Biochemist: What is the target, and where does the binder sit?

Structural biologist: It is dUTP diphosphatase from Chrysiogenaceae, an enzyme that hydrolyses dUTP to dUMP. The binder, a nanobody, sits on a patch of strands and loops that mixes hydrophobic and charged side chains. Every structure and effect discussed here comes from computational prediction, not measurement.

Biochemist: The target sequence is: MKVKIMRLSHCYSLPQYNHPGDSGMDLFAAHGVLLNTGDVAKVLTGICLEVPEGYEGQIRPRSGMILNTHLSFEIGTVDQGYRGEVHVVVRNFGPKPYNIARGDRIAQLVIAPVVRAELEEVQELAPSQRGGKGLGSTGKR

The starting nanobody is: QVQLQESGGGLVQAGGSLRLSCAVSGITSSIDIAYWYRQAPGKQRELVAIILDKNNTLYADSAKGRFTISRDNTKNTVYLQMDNLKPEDTAVYYCNAEDKYDRYWGQGTQVTVSS

Folding the sequences together gives this model.
């Protein structure tokens, strides 16, 4: 599937998959950020996406980041209609200032299908298989 | 129907100052991120400054110490204070702003710095 991407002048590198079967592409910091203890900041990536209808971009932490850096990265959503610059929200949990540098791998981007639900309000839910009951629409749990 | 209108450009002698304004109209939510870019003849458009909020600003190396980006959220206006201008700062300056969903560009304002 093709996803249109616009590179802004401060972009370090376009997102990329490193290995076959990777779920996500690396996102790179477009600039440096000094995070004092407890600071929360947006880290810019220098890219904008046109996510296809029926999909979303998911900004996810990279494995092991909190243990290696004491940084917590917020999970983010790039909605299908979002045309702004992709950014990553970061908090420093560590006891010392942390310096994110331009070009650091700060998150991963996953392109995933998403379903728009039509909610049907009901008075009861059917029993699940885990409930062990074979009751109909008005079943017990 | 969001419009960005830059103003405050013009001719100035080296060492002088200019203040650029970018008035944002037609926006239904507040400005999220705002940018100033510039483009000199024959060159690619380059970043000058970014403002995320009043305490979170970023500058290109060429602008550090001389330029200050700011914003007034009550007027939906973004500013670029340019001090100690040099002939190398001659360019068309473009405002770029994001709301929660989209990016918008202004038409640009010419800044010319004579020696």
């Amino acid at each position: 599937m093709k996803v249109k991407i616009m590179r802004l002048s401060h972009c370090y590198s376009l997102p990329q998959y490193n290995h076959p079967g990777d779920s996500g592409m690396d996102l790179f910091a477009a600039h440096g950020v000094l995070l004092n203890t407890g600071d929360v900041a947006k880290v810019l990536t220098g890219i904008c996406l046109e996510v296809p209808e029926g999909y979303e971009g998911q900004i996810r932490p990279r494995s092991g980041m909190i243990l290696n850096t004491h940084l917590s990265f917020e999970i983010g959503t790039v909605d299908q209609g979002y045309r702004g610059e992709v950014h990553v929200v970061v908090r420093n949990f560590g006891p010392k200032p942390y310096n994110i540098a331009r070009g650091d791998r700060i998150a991963q981007l996953v392109i995933a299908p998403v379903v728009r639900a039509e909610l049907e309000e009901v008075q009861e839910l059917a029993p699940s298989q885990r409930g062990g009951k074979g009751l109909g629409s008005t079943g017990k749990r | 129907q969001v419009q960005l209108q830059e103003s405050g450009g013009g001719l100035v002698q080296a060492g002088g100052s200019l203040r650029l304004s970018c008035a944002v109209s037609g926006i239904t939510s507040s400005i999220d991120i705002a940018y100033w870019y510039r483009q000199a003849p024959g060159k690619q458009r380059e970043l000058v400054a970014i403002i995320l909020d009043k305490n979170n600003t970023l500058y290109a190396d060429s602008a550090k110490g001389r330029f200050t980006i700011s914003r007034d959220n009550t007027k939906n206006t973004v500013y670029l204070q340019m001090d100690n201008l040099k002939p190398e700062d001659t360019a068309v300056y473009y405002c770029n702003a994001e709301d929660k969903y989209d990016r918008y560009w202004g038409q640009g304002t010419q800044v010319t710095v004579s020696s």

Numbering runs sequentially along each chain, not by an antibody scheme. Each trial is compared with the parent, the best design so far.

The first mutation is L58N in the binder's CDR2, where Leu58 rests against target His31. What verdict would you give it?

Structural biologist: Unfavourable; predicted binding goes down sharply. The complex has no reliable modelled arrangement, so I can't describe new contacts. Possibly a polar amide is a poor substitute for a hydrophobic side chain against that ring.

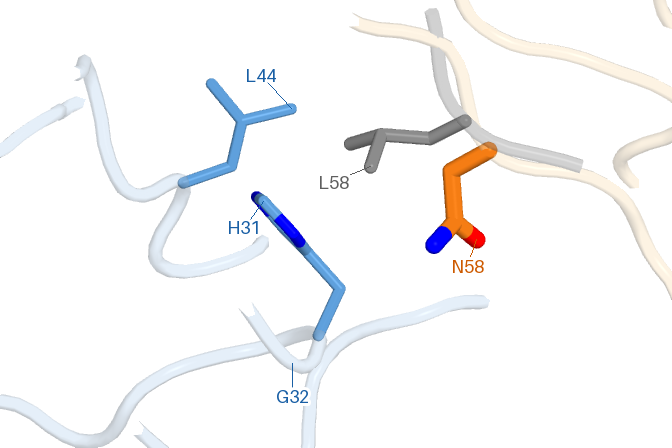
L58N is shown with the old side chain in gray, the new one in orange, and target His31, Gly32 and Leu44 in blue. Only one of the repeated predictions is pictured each time, with dashes for its possible hydrogen bonds; the discussion ignores those that don't recur across predictions.

Biochemist: Binder Asn56, also in CDR2, has no consistent contact with the target. Give me a call on N56Q: keep, cut, or indifferent?

Structural biologist: Keep; predicted binding improves, and this becomes the parent. Gln56 forms a hydrogen bond to the backbone of target Lys42. The extra methylene probably brings the amide within reach.

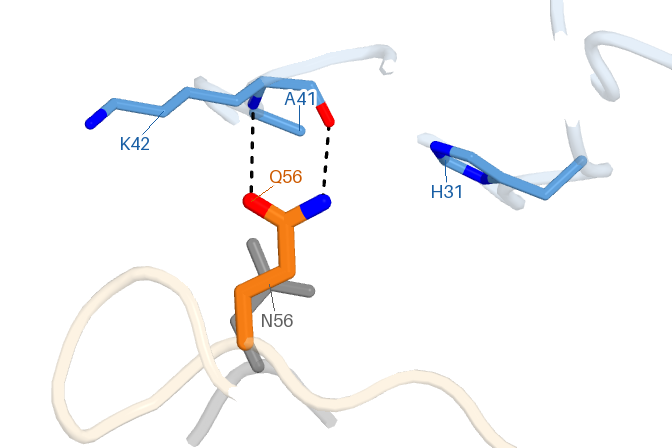
N56Q is shown beside target His31, Ala41 and Lys42.

Biochemist: In CDR3, Glu98 lies against target Gly84 and hydrogen-bonds to the backbone of target Glu85, close to that residue's negative charge. Does E98D weaken or strengthen binding?

Structural biologist: Neither; it's predicted to be about steady, so Glu98 stays. Asp98 keeps both contacts without the close approach of like charges, and binder Asp102 now meets target Arg83. The contacts don't explain why this brings no gain.

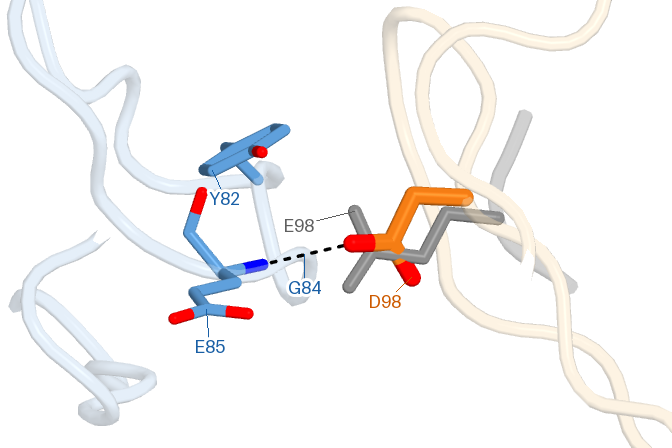
E98D is shown with target Tyr82, Gly84 and Glu85.

Biochemist: Back to binder Leu58, on target His31. What is your verdict on L58V?

Structural biologist: Favourable; computed binding goes up, and Val58 joins Gln56 in the parent. It still touches His31, so no new partner accounts for the gain. My inference is that a smaller, still hydrophobic side chain fits more comfortably.

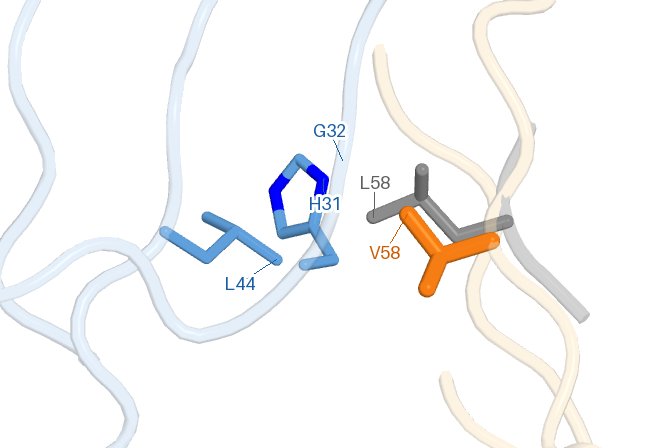
L58V is shown near target His31, Gly32 and Leu44.

Biochemist: Lys100 in CDR3 only grazes target Tyr82. Is K100Q a keep, a cut, or indifferent?

Structural biologist: Indifferent; predicted binding is essentially flat, and the parent keeps lysine. Gln100 is just as peripheral, although binder Tyr35 picks up contact with target His10. The charge at position 100 seems to matter little.

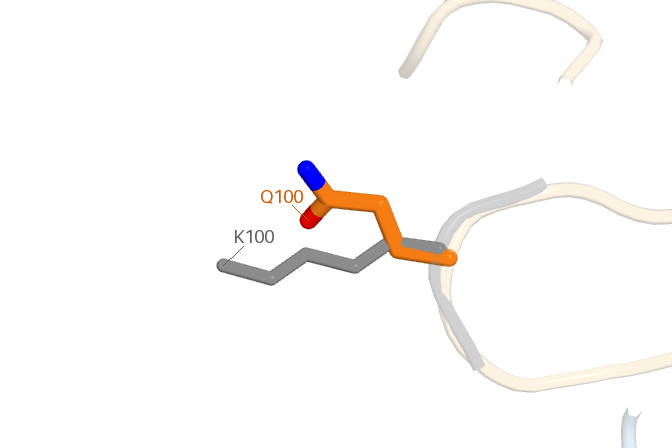
K100Q is shown with no target residue close enough to draw.

Biochemist: Binder Leu52 lies against target Lys42 and Leu44, while binder Asp102 just brushes target Arg83. Does L52I/D102Q weaken or strengthen binding?

Structural biologist: Strengthens, by the prediction, and both mutations enter the parent. Ile52 keeps the same partners, and Gln102 settles against Arg83. Binder Tyr35 and Asp53 gain packing with target His10 and Lys42 respectively, while binder Arg103 loses target Cys48. Isoleucine's branching may fit better, or the longer glutamine may lie better along the arginine, but this trial can't assign the credit.

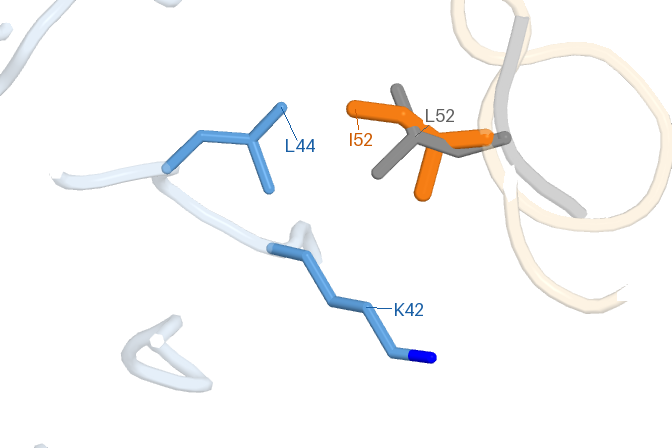
L52I is shown with target Lys42 and Leu44.

Biochemist: Binder Val58 touches target His31, and Tyr101 in CDR3 shares a backbone-to-backbone hydrogen bond with target Arg83. What verdict would you give V58I/Y101K?

Structural biologist: Unfavourable; modelled binding goes down, and neither is kept. Ile58 reaches target Leu44 as well as His31, and Lys101 preserves the backbone bond. Binder Arg103 regains target Cys48, but binder Asp53 loses its packing against target Lys42. Extra bulk at 58 could shift CDR2, or lysine could be unwelcome near Arg83; I can't separate the two.

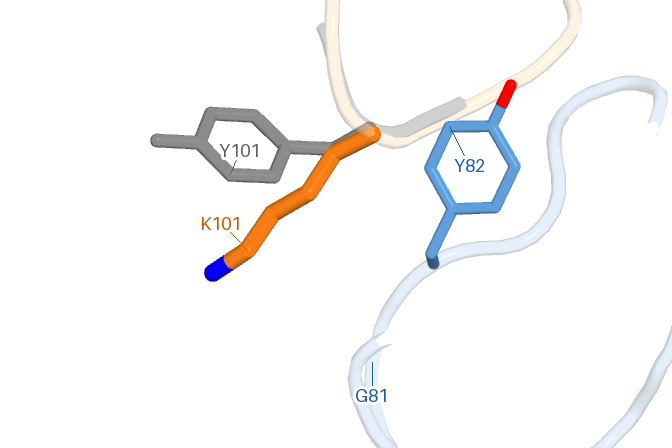
Y101K is shown beside target Gly81 and Tyr82.

Biochemist: Binder Glu98 now rests on target Gly84 and Glu85, still bonded to the latter's backbone and near its charge. Give me a call on the charge reversal E98R.

Structural biologist: Cut; predicted binding worsens greatly. Arg98 loses the hydrogen bond and only skims target Met6, Leu8, Cys48, Arg83 and Glu85. The rest of CDR3 shifts: Lys100 meets target Tyr82 and takes over Tyr101's backbone bond to Arg83, Gln102 leaves Arg83, and Arg103 leaves Leu8. Arginine is probably too bulky to sit where either acid does, whatever its attraction to Glu85.

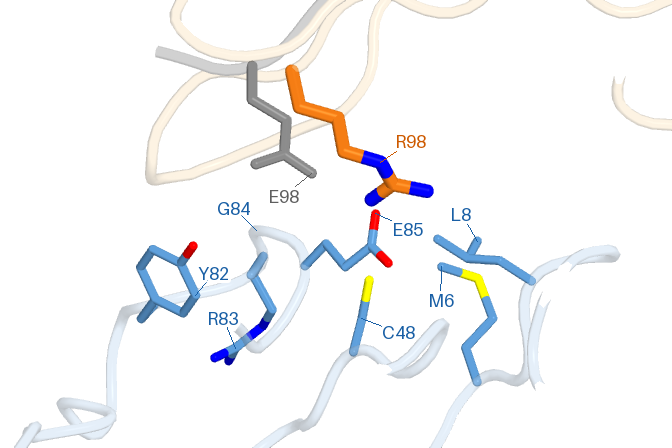
E98R is shown among target residues including Met6, Leu8, Cys48, Arg83 and Glu85.

Biochemist: Asp53 in CDR2 lies against target Lys42 and forms a salt bridge with it. Does D53Y weaken or strengthen binding?

Structural biologist: Weakens, in the prediction, so Asp53 stays. Tyr53 finds no lasting contact with the target. The likely cost is the lost charge pair, which a neutral ring doesn't replace here.

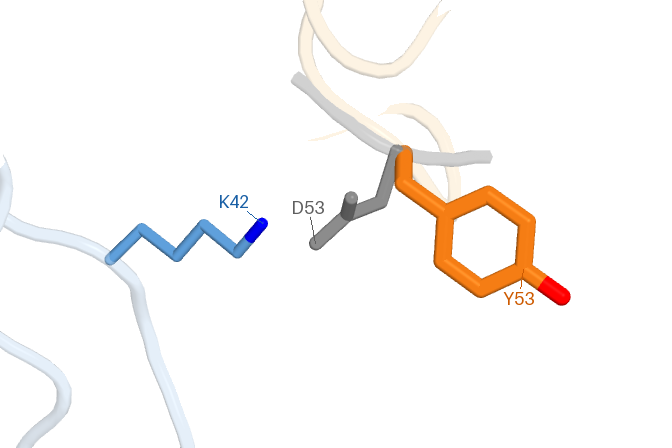
D53Y is shown with target Lys42.

Biochemist: Binder Gln56 hydrogen-bonds to the backbone of target Lys42. What is your verdict on the reversion Q56N in this parent?

Structural biologist: Unfavourable; expected binding goes down, and glutamine remains. Asn56 hardly reaches target Ala41 and Lys42, and binder Asp53 loses both its packing and its salt bridge with Lys42. Binder Lys100 gains contact with target Tyr82 and a backbone bond to target Arg83, and binder Glu98 is no longer close to the charge of target Glu85, but these apparently don't compensate. Glutamine's reach may help hold CDR2 against Lys42.

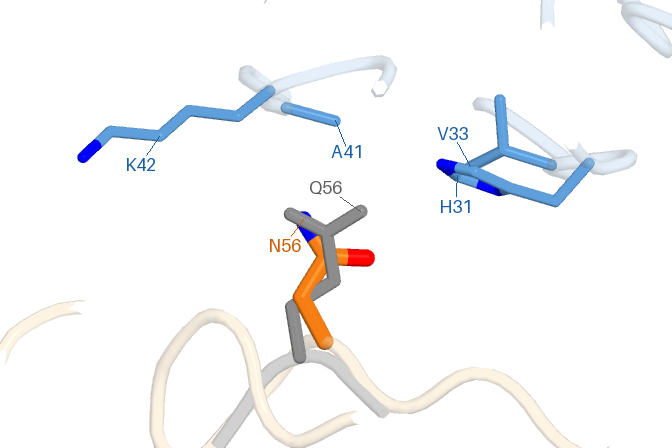
Q56N is shown near target His31, Val33, Ala41 and Lys42.

Biochemist: V58S puts a hydroxyl where binder Val58 meets target His31. Keep, cut, or indifferent?

Structural biologist: Cut; computed binding worsens. Ser58 still touches His31, but CDR3 changes. Its Lys100 meets target Tyr82 and replaces Tyr101 in the backbone bond to target Arg83, while Gln102 loses Arg83 and Arg103 loses target Gly84. Taken with asparagine, this suggests that position 58 needs a nonpolar surface, and that merely reaching His31 isn't enough.

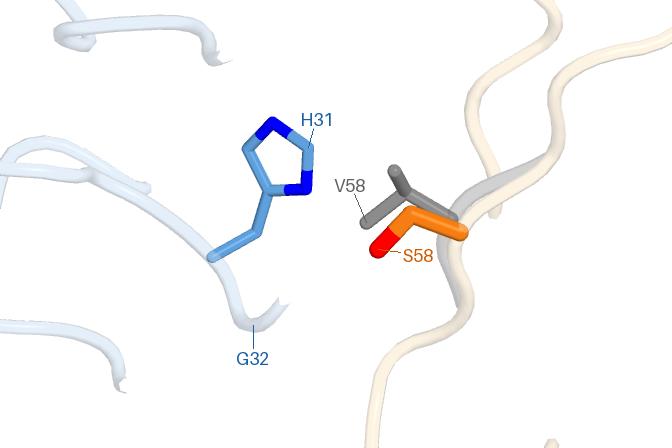
V58S is shown beside target His31 and Gly32.

Biochemist: Tyr35 in CDR1 leans on target His10 and hydrogen-bonds to target Glu85. Does Y35E weaken or strengthen binding?

Structural biologist: Weakens, and the predicted loss is large, so tyrosine stays. Glu35 loses both interactions and puts a negative charge near Glu85, although binder Glu98 gains a hydrogen bond to target Tyr82. Losing the ring and trading a hydrogen bond for repulsion probably both contribute.

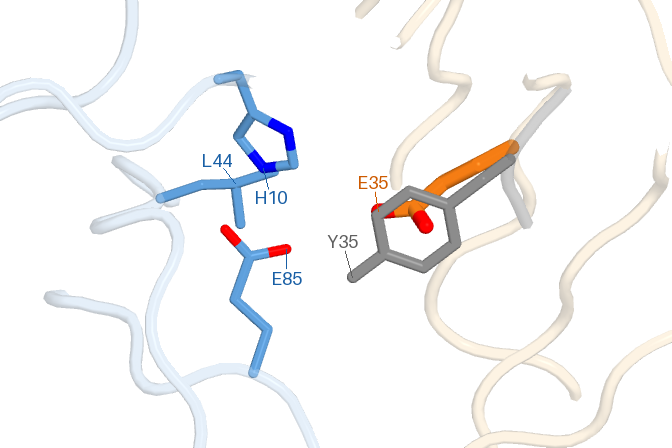
Y35E is shown with target His10, Leu44 and Glu85.

Biochemist: Binder Tyr101 holds target Arg83 backbone to backbone. What verdict would you give Y101H?

Structural biologist: Neutral; predicted binding is about flat, and the parent is unchanged. His101 makes the same bond. Because that uses main-chain atoms, exchanging one ring for another plausibly costs little, though it doesn't follow that any side chain would do.

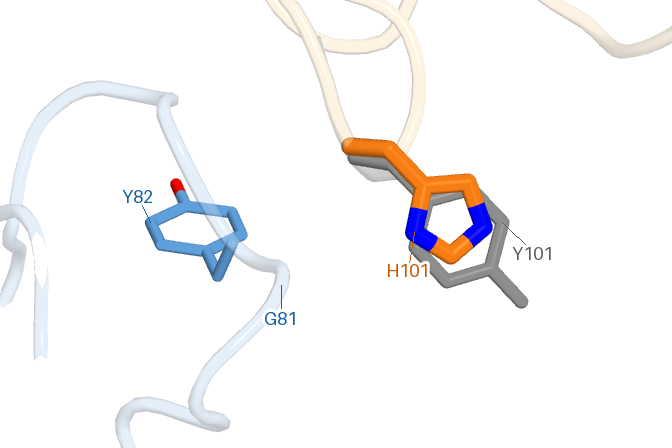
Y101H is shown near target Gly81 and Tyr82.

Biochemist: Binder Tyr35 engages target His10 and Glu85, and binder Asp53 pairs with target Lys42. Give me a call on Y35W/D53Q.

Structural biologist: Cut; modelled binding worsens greatly. Trp35 hydrogen-bonds to Glu85 and lies against it but loses His10, while Gln53 gives up the salt bridge and scarcely meets Lys42. Binder Ile50 also loses His10, and binder Gln102 loses target Arg83. Binder Glu98 gains a hydrogen bond to target Tyr82 and escapes the nearby charge of Glu85. The larger ring may disturb packing around His10, and the missing charge pair may hurt too, but neither mutation is isolated.

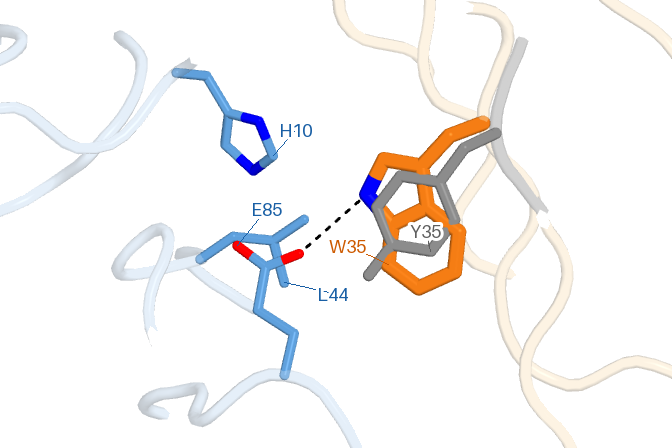
Y35W is shown beside target His10, Leu44 and Glu85.

Biochemist: Arg103 in CDR3 stretches across target Leu8, Arg83 and Gly84. Does R103A weaken or strengthen binding?

Structural biologist: Weakens, by a wide predicted margin, so arginine stays. Ala103 retains only a glancing contact with Gly84. Binder Tyr101 and Gln102 both lose their hold on Arg83, though binder Glu98 gains a hydrogen bond to target Tyr82. The long arginine side chain probably supplies packing surface and braces the neighbouring loop residues.

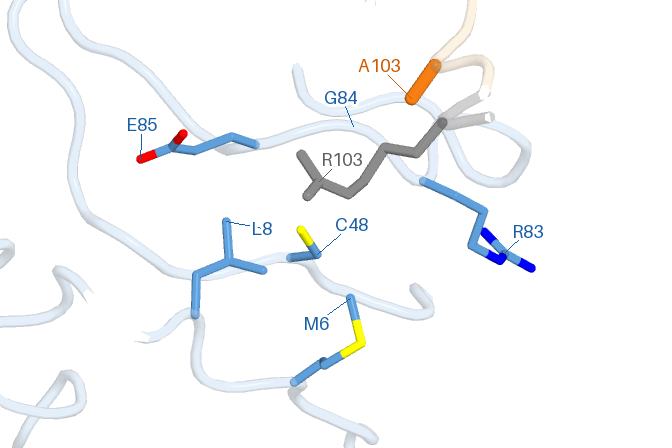
R103A is shown among target residues including Leu8, Cys48, Arg83 and Gly84.

Biochemist: Which design comes out best overall?

Structural biologist: The one carrying L52I/N56Q/L58V/D102Q. It is predicted to bind far better than the start, and its interface is modelled with confidence.

Its sequence is: QVQLQESGGGLVQAGGSLRLSCAVSGITSSIDIAYWYRQAPGKQRELVAIIIDKNQTVYADSAKGRFTISRDNTKNTVYLQMDNLKPEDTAVYYCNAEDKYQRYWGQGTQVTVSS

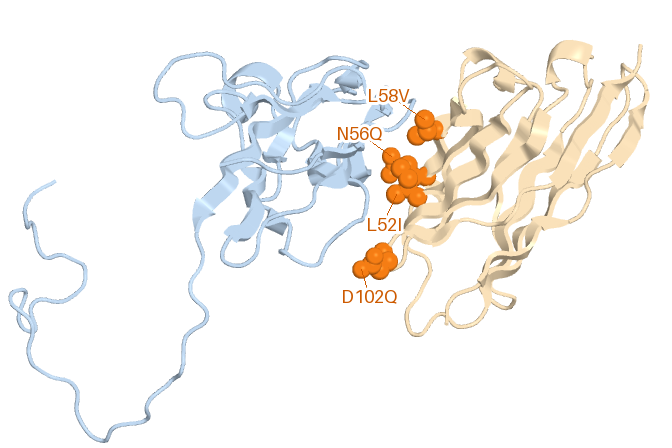
The final complex is shown with the target in pale blue, the binder in pale orange, and the side chains of L52I/N56Q/L58V/D102Q as orange spheres.

Biochemist: So what does this target want from a binder?

Structural biologist: In CDR2, the predictions favour hydrophobic packing alongside well-placed polar groups. Binder Ile50 covers target His10 and Leu44, and binder Ile52 covers target Lys42 and Leu44. Lys42 also takes a salt bridge from an acid at binder position 53 and a backbone hydrogen bond from glutamine at 56. Against target His31, the compact, nonpolar valine does best of the residues tried at 58.

Elsewhere they favour tyrosine at binder position 35, spanning target His10 and Glu85. Framework Leu47 contacts target Ser9 and His10, but no trial tests it. Along the target loop from Arg83 to Glu85, CDR3 is best served by glutamate or aspartate at 98, a backbone bond from 101 and the long arginine at 103. Binder Gln102 adds contact there, though its benefit is seen only together with Ile52. Glutamine at 100 and histidine at 101 are each tolerated.

The predictions argue against polar residues at 58, a shorter amide at 56, giving up the acid at 53, glutamate at 35, arginine at 98, and trimming 103 to alanine.